# Antibody replacements against a vacuolar ATPase F subunit

A loop glutamate, held by an arginine and a tyrosine of the starting antibody Fv, was the most distinctive residue of the site. The target was the F subunit of a vacuolar H+-transporting two-sector ATPase from Eubacteriales. All structures and binding effects described here were computed, not measured in a laboratory.

Target sequence: MKFYLLSDNIDTLMGMRLAGIEGKVVHGTQEVSAALDEAMAMKDVGIILMTEIALKQCPEKVMNYKLTRAEPLIVEIPDRHATANISDTISKYLAEAVGIKL

Starting Fv: VH: QVQLQQSGAELVKPGASVKLSCTPSGFTSKFISVQWVKQRPEQGLEWIGRIYLRDGRTKYDPKFQGKATITADTSSNTAYLQLSSLTSEDTAVYYCASNNNGRLAFYLLDYWGQGTTVTVSS VL: DIEMTQSPSSLGVSVGEKVTMSCKSSQNLLNIILAKLFLAWYQQKPGQSPKLLIYWGKHRASGVPDRFTGTGSGTDFTLTISSVKAEDLAVYYCQQSSDFPLTFGAGTKLELK

Computed backbone of the complex, before any changes:
Amino acid sequence: MKFYLLSDNIDTLMGMRLAGIEGKVVHGTQEVSAALDEAMAMKDVGIILMTEIALKQCPEKVMNYKLTRAEPLIVEIPDRHATANISDTISKYLAEAVGIKL
Amino acid sequence: QVQLQQSGAELVKPGASVKLSCTPSGFTSKFISVQWVKQRPEQGLEWIGRIYLRDGRTKYDPKFQGKATITADTSSNTAYLQLSSLTSEDTAVYYCASNNNGRLAFYLLDYWGQGTTVTVSS
Amino acid sequence: DIEMTQSPSSLGVSVGEKVTMSCKSSQNLLNIILAKLFLAWYQQKPGQSPKLLIYWGKHRASGVPDRFTGTGSGTDFTLTISSVKAEDLAVYYCQQSSDFPLTFGAGTKLELK
């Protein structure tokens, strides 16, 4: 299982790369929408992480994927928590998304 | 109560096809996955593939590509495993399995069907 | 594919003895983001479906007695039964869920001496 990050900023991407998570910096609705579609089509990605700012660029598309697709999971992450306790932060948001503790 | 009900035993001839069914009930998850596992007599477990019932998306072990076809019918909440061009190597018990969260991150098989015996004989 | 190697293939024991069996994976099963080992153990008694015993390397599934203990790191995993009961006679399979296809070990058969 792999993670993929869509980030509005380079600092979050660089922090996640140190933890072994690949991703893309995206700005504006067109870039976010296109990158989300590309990420949803990746065969080996099980979890897509999105910063709050990136997610807000296409909230209806994100919601439609969440309602219609079992995977990859789309998980919102905050920028400021991405570099501290990454495992605990991601596990918390995954548990909320799937309804069980990780 | 969560359970997986499988179709009955099949006795089939070489070269034929067979279609097995698995119907979950009592699951609370919006995304139910059904995973198929093969067990030949006195042998281990082989994962064939899985389907998400809601979106019909599948994954297969490459060894079963062309042999197995996994489908689902959302109206009946039922998954199917079709095995084609049957040979003696296909004689096995076929299990369906799932978990109540249905999500990729867990892939835990904490609910198992009773198994369906397929016997291929001439 | 991630290869799962179990040893021994069979193991003879007396009731009340401690049993240890091994499972090794060809790749590291630690998901460093989730801090979880993507390894499970299943018990299959004769004529029955498999039953989930241990998940994430060490967590007992609901209803599993505490005499069953999973331990491990990265690629080396151990299932221990602290005091075997007659009802524990089964084949035990390890399974990785880190990558597709999901793969099982060949099993360790637990038998009475």
């Amino acid at each position: 299982m792999k993670f993929y990050l869509l980030s509005d900023n380079i600092d979050t991407l660089m922090g996640m790369r140190l933890a072994g998570i690949e991703g893309k910096v995206v700005h504006g609705t067109q870039e976010v929408s296109a990158a989300l579609d590309e990420a949803m089509a990746m065969k080996d990605v099980g979890i897509i992480l999105m910063t709050e700012i990136a997610l807000k660029q296409c909230p209806e598309k994100v919601m439609n994927y969440k309602l219609t697709r079992a995977e990859p999971l789309i998980v919102e992450i905050p920028d400021r928590h991405a570099t501290a306790n990454i495992s605990d932060t991601i596990s918390k948001y995954l548990a909320e998304a799937v309804g069980i503790k990780l | 109560q969560v359970q997986l009900q499988q179709s009955g035993a099949e006795l089939v001839k070489p070269g034929a096809s067979v279609k097995l069914s698995c119907t979950p009930s009592g699951f609370t998850s919006k995304f139910i996955s059904v995973q198929w596992v093969k067990q030949r007599p006195e042998q281990g477990l082989e994962w064939i593939g899985r389907i998400y019932l809601r979106d019909g998306r599948t994954k297969y072990d490459p060894k079963f590509q062309g042999k197995a076809t996994i489908t689902a019918d959302t109206s009946s909440n039922t998954a199917y495993l079709q095995l084609s061009s049957l040979t003696s190597e296909d004689t096995a018990v076929y299990y369906c399995a799932s978990n109540n969260n249905g999500r990729l991150a867990f892939y835990l098989l904490d609910y198992w069907g009773q198994g369906t015996t397929v016997t291929v004989s001439s | 594919d991630i290869e799962m190697t179990q040893s021994p293939s069979s193991l003879g024991v007396s009731v009340g003895e401690k049993v240890t069996m091994s499972c090794k994976s060809s790749q590291n099963l630690l998901n460093i983001i989730l801090a979880k080992l993507f390894l499970a153990w299943y018990q299959q008694k004769p004529g029955q479906s498999p039953k989930l015993l241990i998940y994430w390397g060490k967590h007992r599934a609901s209803g599993v007695p505490d005499r069953f203990t999973g331990t491990g790191s990265g690629t080396d995993f151990t299932l221990t039964i602290s005091s075997v009961k007659a009802e524990d006679l089964a084949v035990y399979y390890c399974q990785q869920s880190s990558d597709f296809p999901l793969t099982f070990g060949a099993g360790t058969k637990l038998e009475l001496k």

Numbering is sequential along each chain. H: and L: mark the antibody's heavy and light chains, and unprefixed residues belong to the target.

At the start, that glutamate, E71, paired with H:R50 and H:Y52, while H:F31 lay against R69 and A70. CDR-H3 and the light chain reached a hydrophobic surface that included M1, F3, L73, I90, I100 and L102. Each candidate was compared with its parent, the best design up to that point.

## The heavy-chain loops around E71

In the H:D55->E/H:R103->Y/H:A105->W variant, the binder's predicted hold on the target was stronger. In CDR-H2, H:E55 kept the aspartate's hydrogen bond to the A70 backbone, and its longer side chain also packed against R69 and formed a salt bridge with it. In CDR-H3, H:R103 had rested on L73, whereas the tyrosine covered M1, G46, E71 and L73. H:W105 only grazed L102, as the alanine had grazed M1. Charge pairing and broader aromatic packing were plausible contributors, although neither was tested alone. This candidate became the parent.

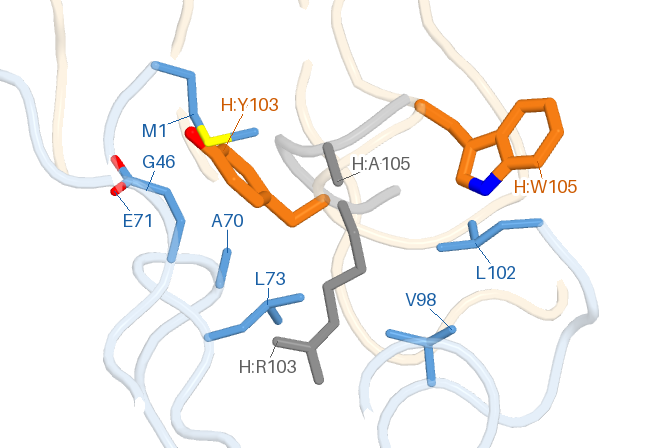
H:R103->Y and H:A105->W near M1, E71, L73 and L102, with old side chains in gray, new ones in orange and target residues in blue. Dashes in these pictures mark polar contacts in a single prediction; the description keeps to bonds found in a majority of the models.

The computed change in binding for H:F31->Y/H:N100->K/H:F106->W was negligible, but the pose differed. H:F31 in CDR-H1 had packed along L67 to A70, while the tyrosine merely brushed S91. H:W106 exchanged packing on A70 for a hydrogen bond to the K101 backbone, and position H:100 made no steady contact before or after. The parent was retained.

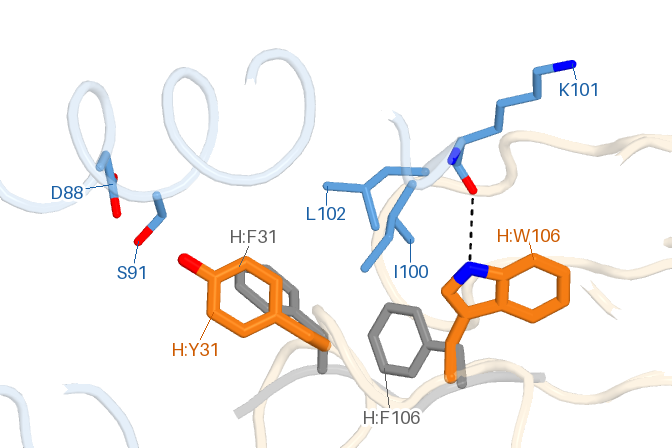
H:F31->Y and H:F106->W near S91, I100, K101 and L102, with the old binder laid onto the new pose.

H:S33->P/H:F106->W appeared inconsequential for predicted binding. Neither serine nor proline at H:33 made steady contact, and the tryptophan sat on A70 as the phenylalanine had. H:Y107 gained a hydrogen bond to E71 while H:R57 lost its bonds there, possibly an even trade. Neither replacement was kept.

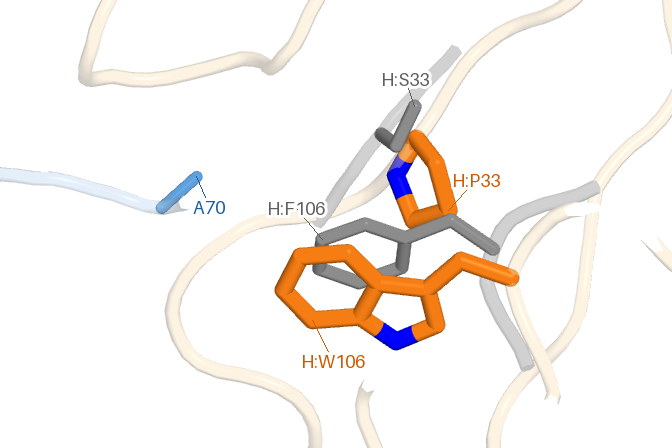
H:S33->P and H:F106->W, shown with A70.

With H:F31->Y/H:F106->W/L:K36->I, the modelled hold on the target was weaker. H:Y31 hydrogen-bonded to the K66 backbone but no longer packed on L67 or T68, and H:K30 also left L67. H:W106 moved from A70 to M1, while L:I36, like the lysine, only skimmed L102. Looser packing along the L67 helix end and the loss of the H:R57 salt bridge to E71 may have outweighed the new hydrogen bonds. The parent stood.

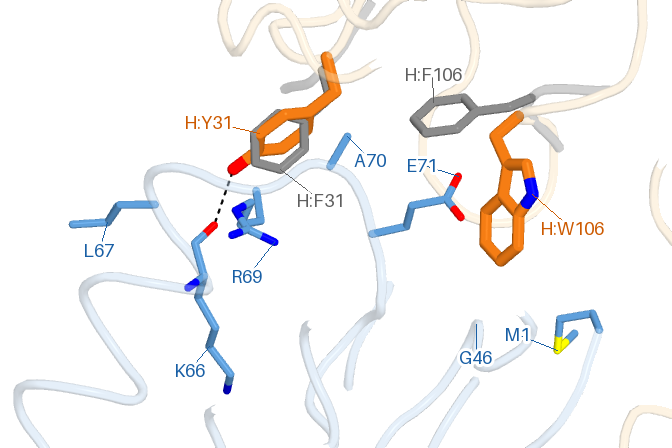
H:F31->Y and H:F106->W near M1, K66, L67, R69 and A70.

## CDR-H1 and the stretch from K66 to A70

For H:F31->Y alone, the computed change in binding was a large decrease, and no reliable pose emerged. The only difference was a hydroxyl on the ring that had lain along L67 to A70, which suggested that this spot accommodated extra length or polarity poorly. The contacts did not explain why the same replacement had cost less in combination.

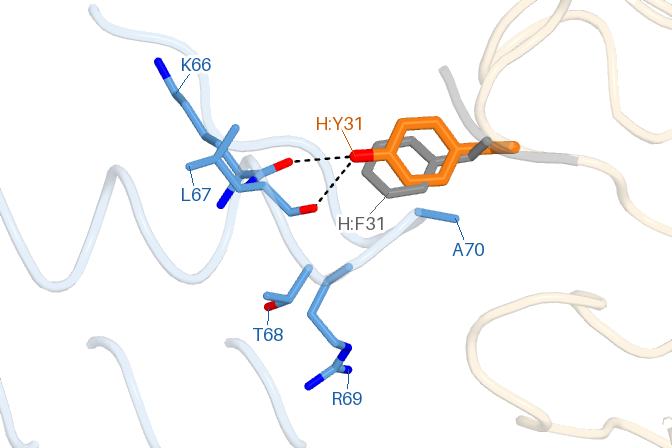
H:F31->Y beside K66, L67, T68, R69 and A70.

H:K30->I/H:L104->T/H:F106->W appeared highly detrimental to predicted binding, and the binder could not be placed with confidence. In the parent, H:K30 bonded to the K66 backbone and packed on L67, H:L104 packed on L102, and H:F106 on A70. Isoleucine lacks lysine's hydrogen-bonding amine, but the loss could not be assigned to one replacement.

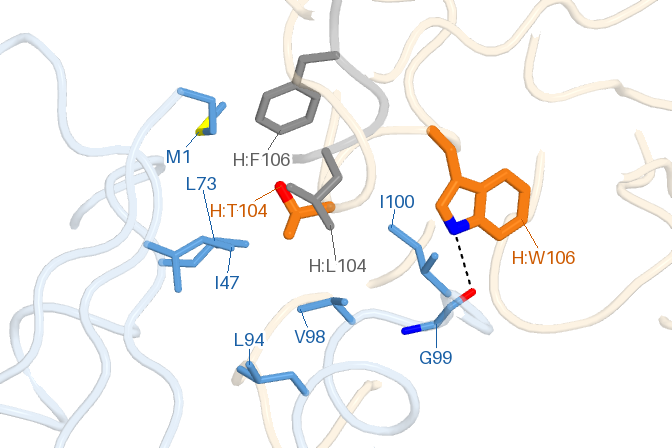
H:L104->T and H:F106->W near I47, L73, L94, V98 and I100.

In the H:F31->L/H:F106->L variant, the expected hold was much weaker, again without a dependable pose. Two rings, one along L67 to A70 and one on A70, had become smaller, branched side chains. Hydrophobicity alone was apparently insufficient at one or both positions.

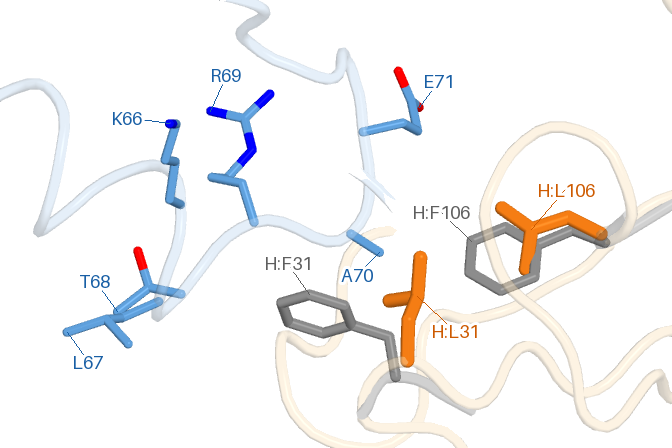
H:F31->L and H:F106->L near K66 to E71, with the variant laid onto the earlier design's pose.

Computed binding fell sharply with H:F31->W/H:R57->N, and the pose shifted. The tryptophan kept none of the phenylalanine's steady contacts. The asparagine removed a positive charge close to R69, but also gave up the arginine's salt bridge and backbone hydrogen bond with E71. H:K30 left L67 and H:E55 left R69. An oversized ring, the missing arginine or both could have dislodged these loops. The parent remained unchanged.

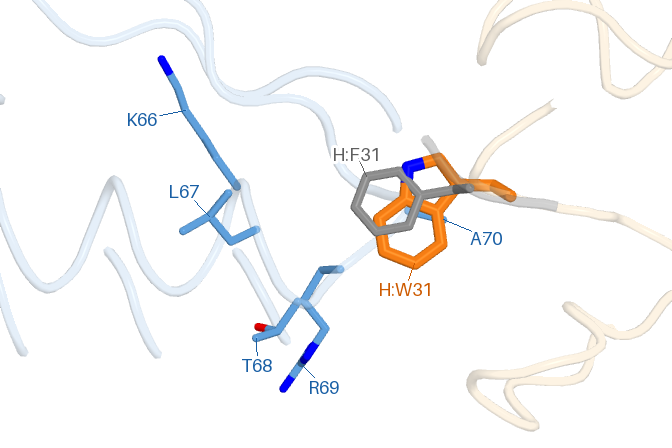
H:F31->W beside K66, L67, T68, R69 and A70.

## CDR-H3 and CDR-L1 near L102

H:N100->K/H:L104->T appeared beneficial to predicted binding. H:L104 had packed on L102, whereas the threonine hydrogen-bonded to E71, a natural partner for a hydroxyl. H:K100, like the asparagine, made no steady contact. Nearby, H:Y103 gained A70 and I100 and H:W105 packed on M1, although H:F106 left A70 and H:R57 lost its salt bridge. The resettled CDR-H3 may have accounted for the gain, but the two replacements were not separated. Both entered the new parent.

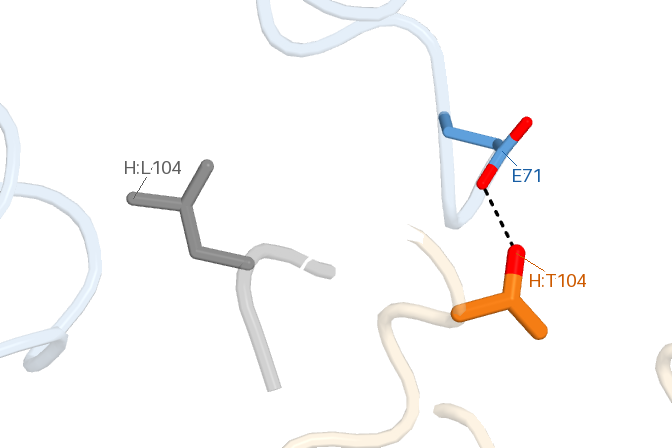
H:L104->T beside E71, with the old binder laid onto the new pose.

In the L:K36->I variant, the modelled hold on the target was stronger. Both side chains at this CDR-L1 position packed on L102, and L:N31 gained packing on F3. Isoleucine probably suited the leucine better because it brought no charge to a nonpolar contact. The earlier weaker candidate containing it had also carried H:F31->Y, which may have masked any benefit. L:I36 was carried forward.

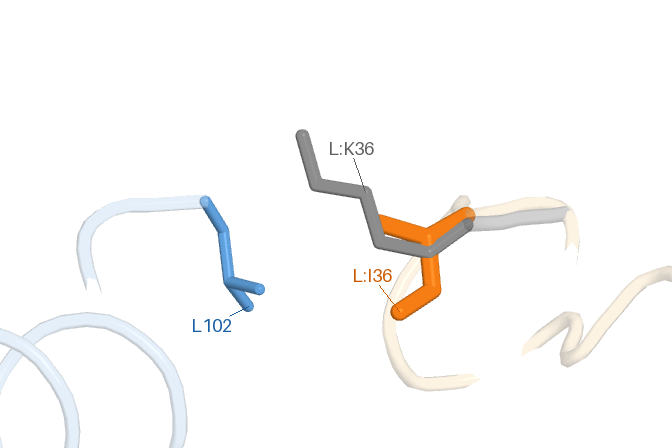
L:K36->I beside L102.

## The aromatic contacts at H:31 and H:106

The computed change for H:F31->Y/H:F106->W was a large decrease, with no trustworthy pose. In this parent, H:F31 packed on T68, R69 and A70, and H:F106 now lay against I47, L94 and I100. That setting may have left less room for tryptophan than the earlier one beside A70, although the tyrosine could have been responsible by itself.

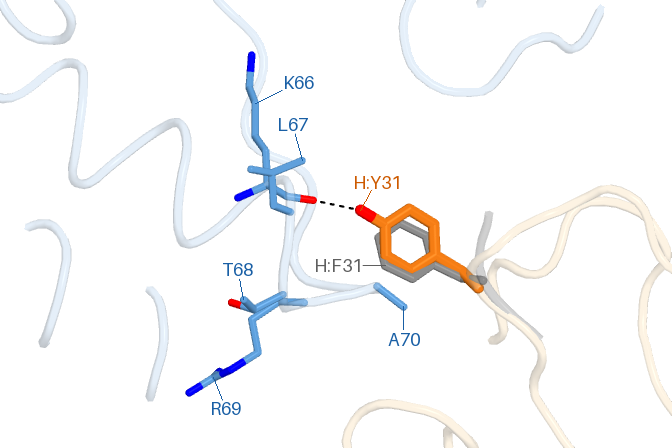
H:F31->Y beside K66, L67, T68, R69 and A70.

H:F31->Y alone appeared strongly detrimental to modelled binding in this parent too. The tyrosine stayed on R69 and A70 and bonded to the K66 backbone, but lost T68. H:K30 lost its own bond to that backbone, and H:W105 its bond to E71. The new hydrogen bond therefore seemed to displace an existing one rather than add to it.

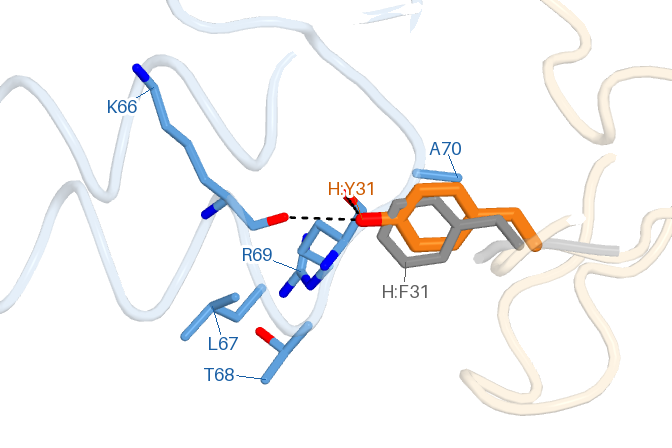
H:F31->Y with the target stretch from K66 to A70.

With H:K30->I/H:F31->Y/H:F106->W, the predicted hold was far weaker, and no pose was well supported. The replacements altered the lysine on K66 and L67, the ring on T68 to A70, and the ring on I47, L94 and I100. Since the other two had already fared as poorly together, little could be inferred about H:I30. The parent was kept.

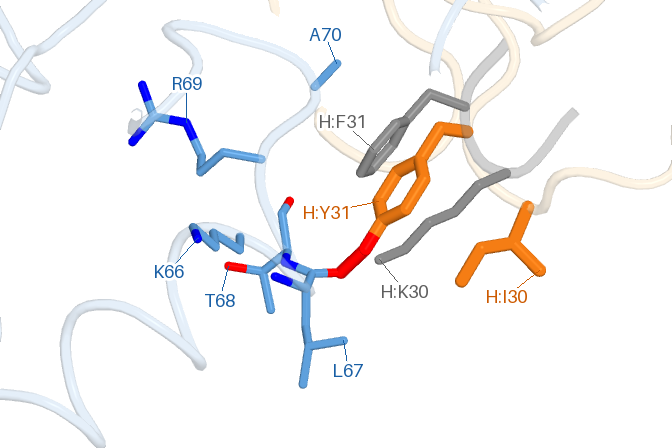
H:K30->I and H:F31->Y beside K66, L67, T68, R69 and A70.

## The hydrophobic surface around F3 and I47

Computed binding dropped steeply with L:L34->F. The CDR-L1 leucine had packed on F3, I90 and L102, whereas the phenylalanine kept F3 but turned to I47 and L94. L:I36 lost L102, H:T104 its bond to E71, and H:W105 its packing on D44. The larger ring may have intruded on the surface used by H:F106 and disturbed both chains. It was not adopted.

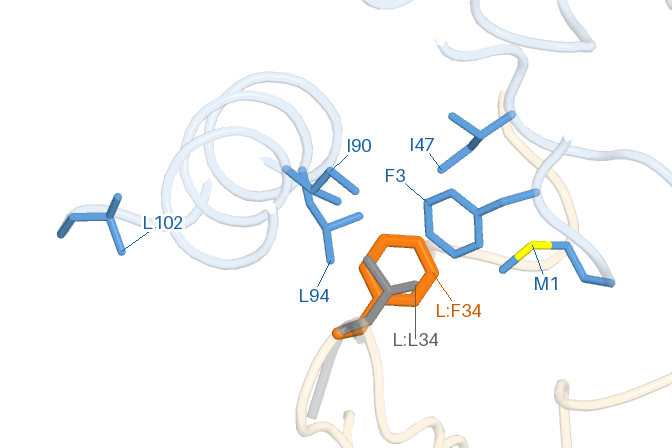
L:L34->F among F3, I47, I90, L94 and L102.

H:F106->Y/L:I32->L appeared detrimental to predicted binding. H:Y106 kept I47 and L94, added M1, L73 and a hydrogen bond to the G46 backbone, and lost I100. L:L32 grazed S87, where the isoleucine had made no steady contact. Meanwhile H:T104 lost E71, L:N31 lost F3 and L:L34 lost L102. Satisfying the hydroxyl may have pulled the loops out of position, although the tyrosine was not tested alone. The parent was retained.

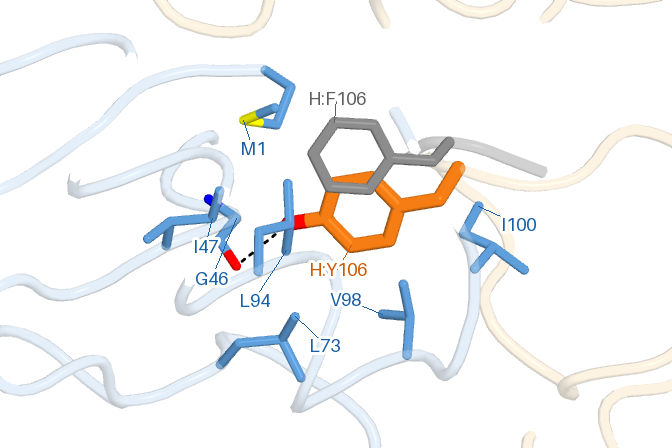
H:F106->Y among G46, I47, L73, L94 and I100.

## The resulting interface

The best design overall carried H:D55->E/H:N100->K/H:R103->Y/H:L104->T/H:A105->W/L:K36->I. Its predicted binding was far better than that of the starting Fv, and its interface was modelled with moderate confidence.

Final Fv: VH: QVQLQQSGAELVKPGASVKLSCTPSGFTSKFISVQWVKQRPEQGLEWIGRIYLREGRTKYDPKFQGKATITADTSSNTAYLQLSSLTSEDTAVYYCASNKNGYTWFYLLDYWGQGTTVTVSS VL: DIEMTQSPSSLGVSVGEKVTMSCKSSQNLLNIILAILFLAWYQQKPGQSPKLLIYWGKHRASGVPDRFTGTGSGTDFTLTISSVKAEDLAVYYCQQSSDFPLTFGAGTKLELK

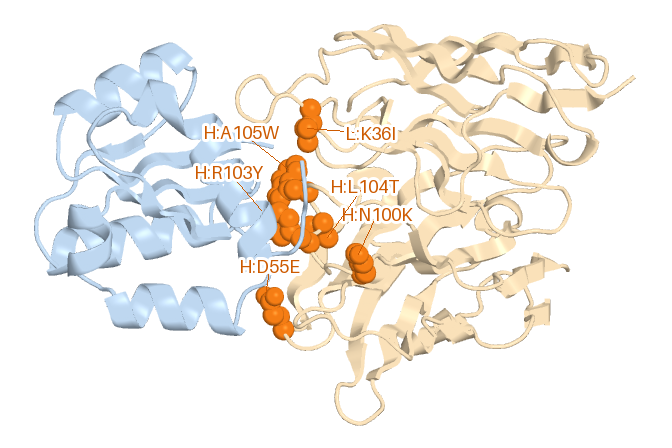
The whole final complex, with the target in pale blue, the binder in pale orange and side chains that differ from the start as orange spheres.

The predictions favored a binder that surrounded E71 with a positive charge and hydrogen-bond donors, supplied by H:R50, H:Y52, H:T104 and H:W105. They favored an acidic H:E55 opposite R69 and an aromatic H:Y103 across A70, L73 and I100, although these arrived together. Along K66 to A70, the preferred arrangement was phenylalanine at H:31 beside the hydrogen-bonding H:K30.

On the hydrophobic surface, the predictions favored nonpolar side chains of fitting size: H:F106 on I47, L94 and I100, L:L34 between F3, I90 and L102, and isoleucine rather than lysine at L:36. They argued against tyrosine at H:31 and phenylalanine at L:34, and no candidate that replaced H:F31 or H:F106 improved on its parent. Added bulk or a new hydrogen bond was best avoided wherever it cost neighboring residues their contacts.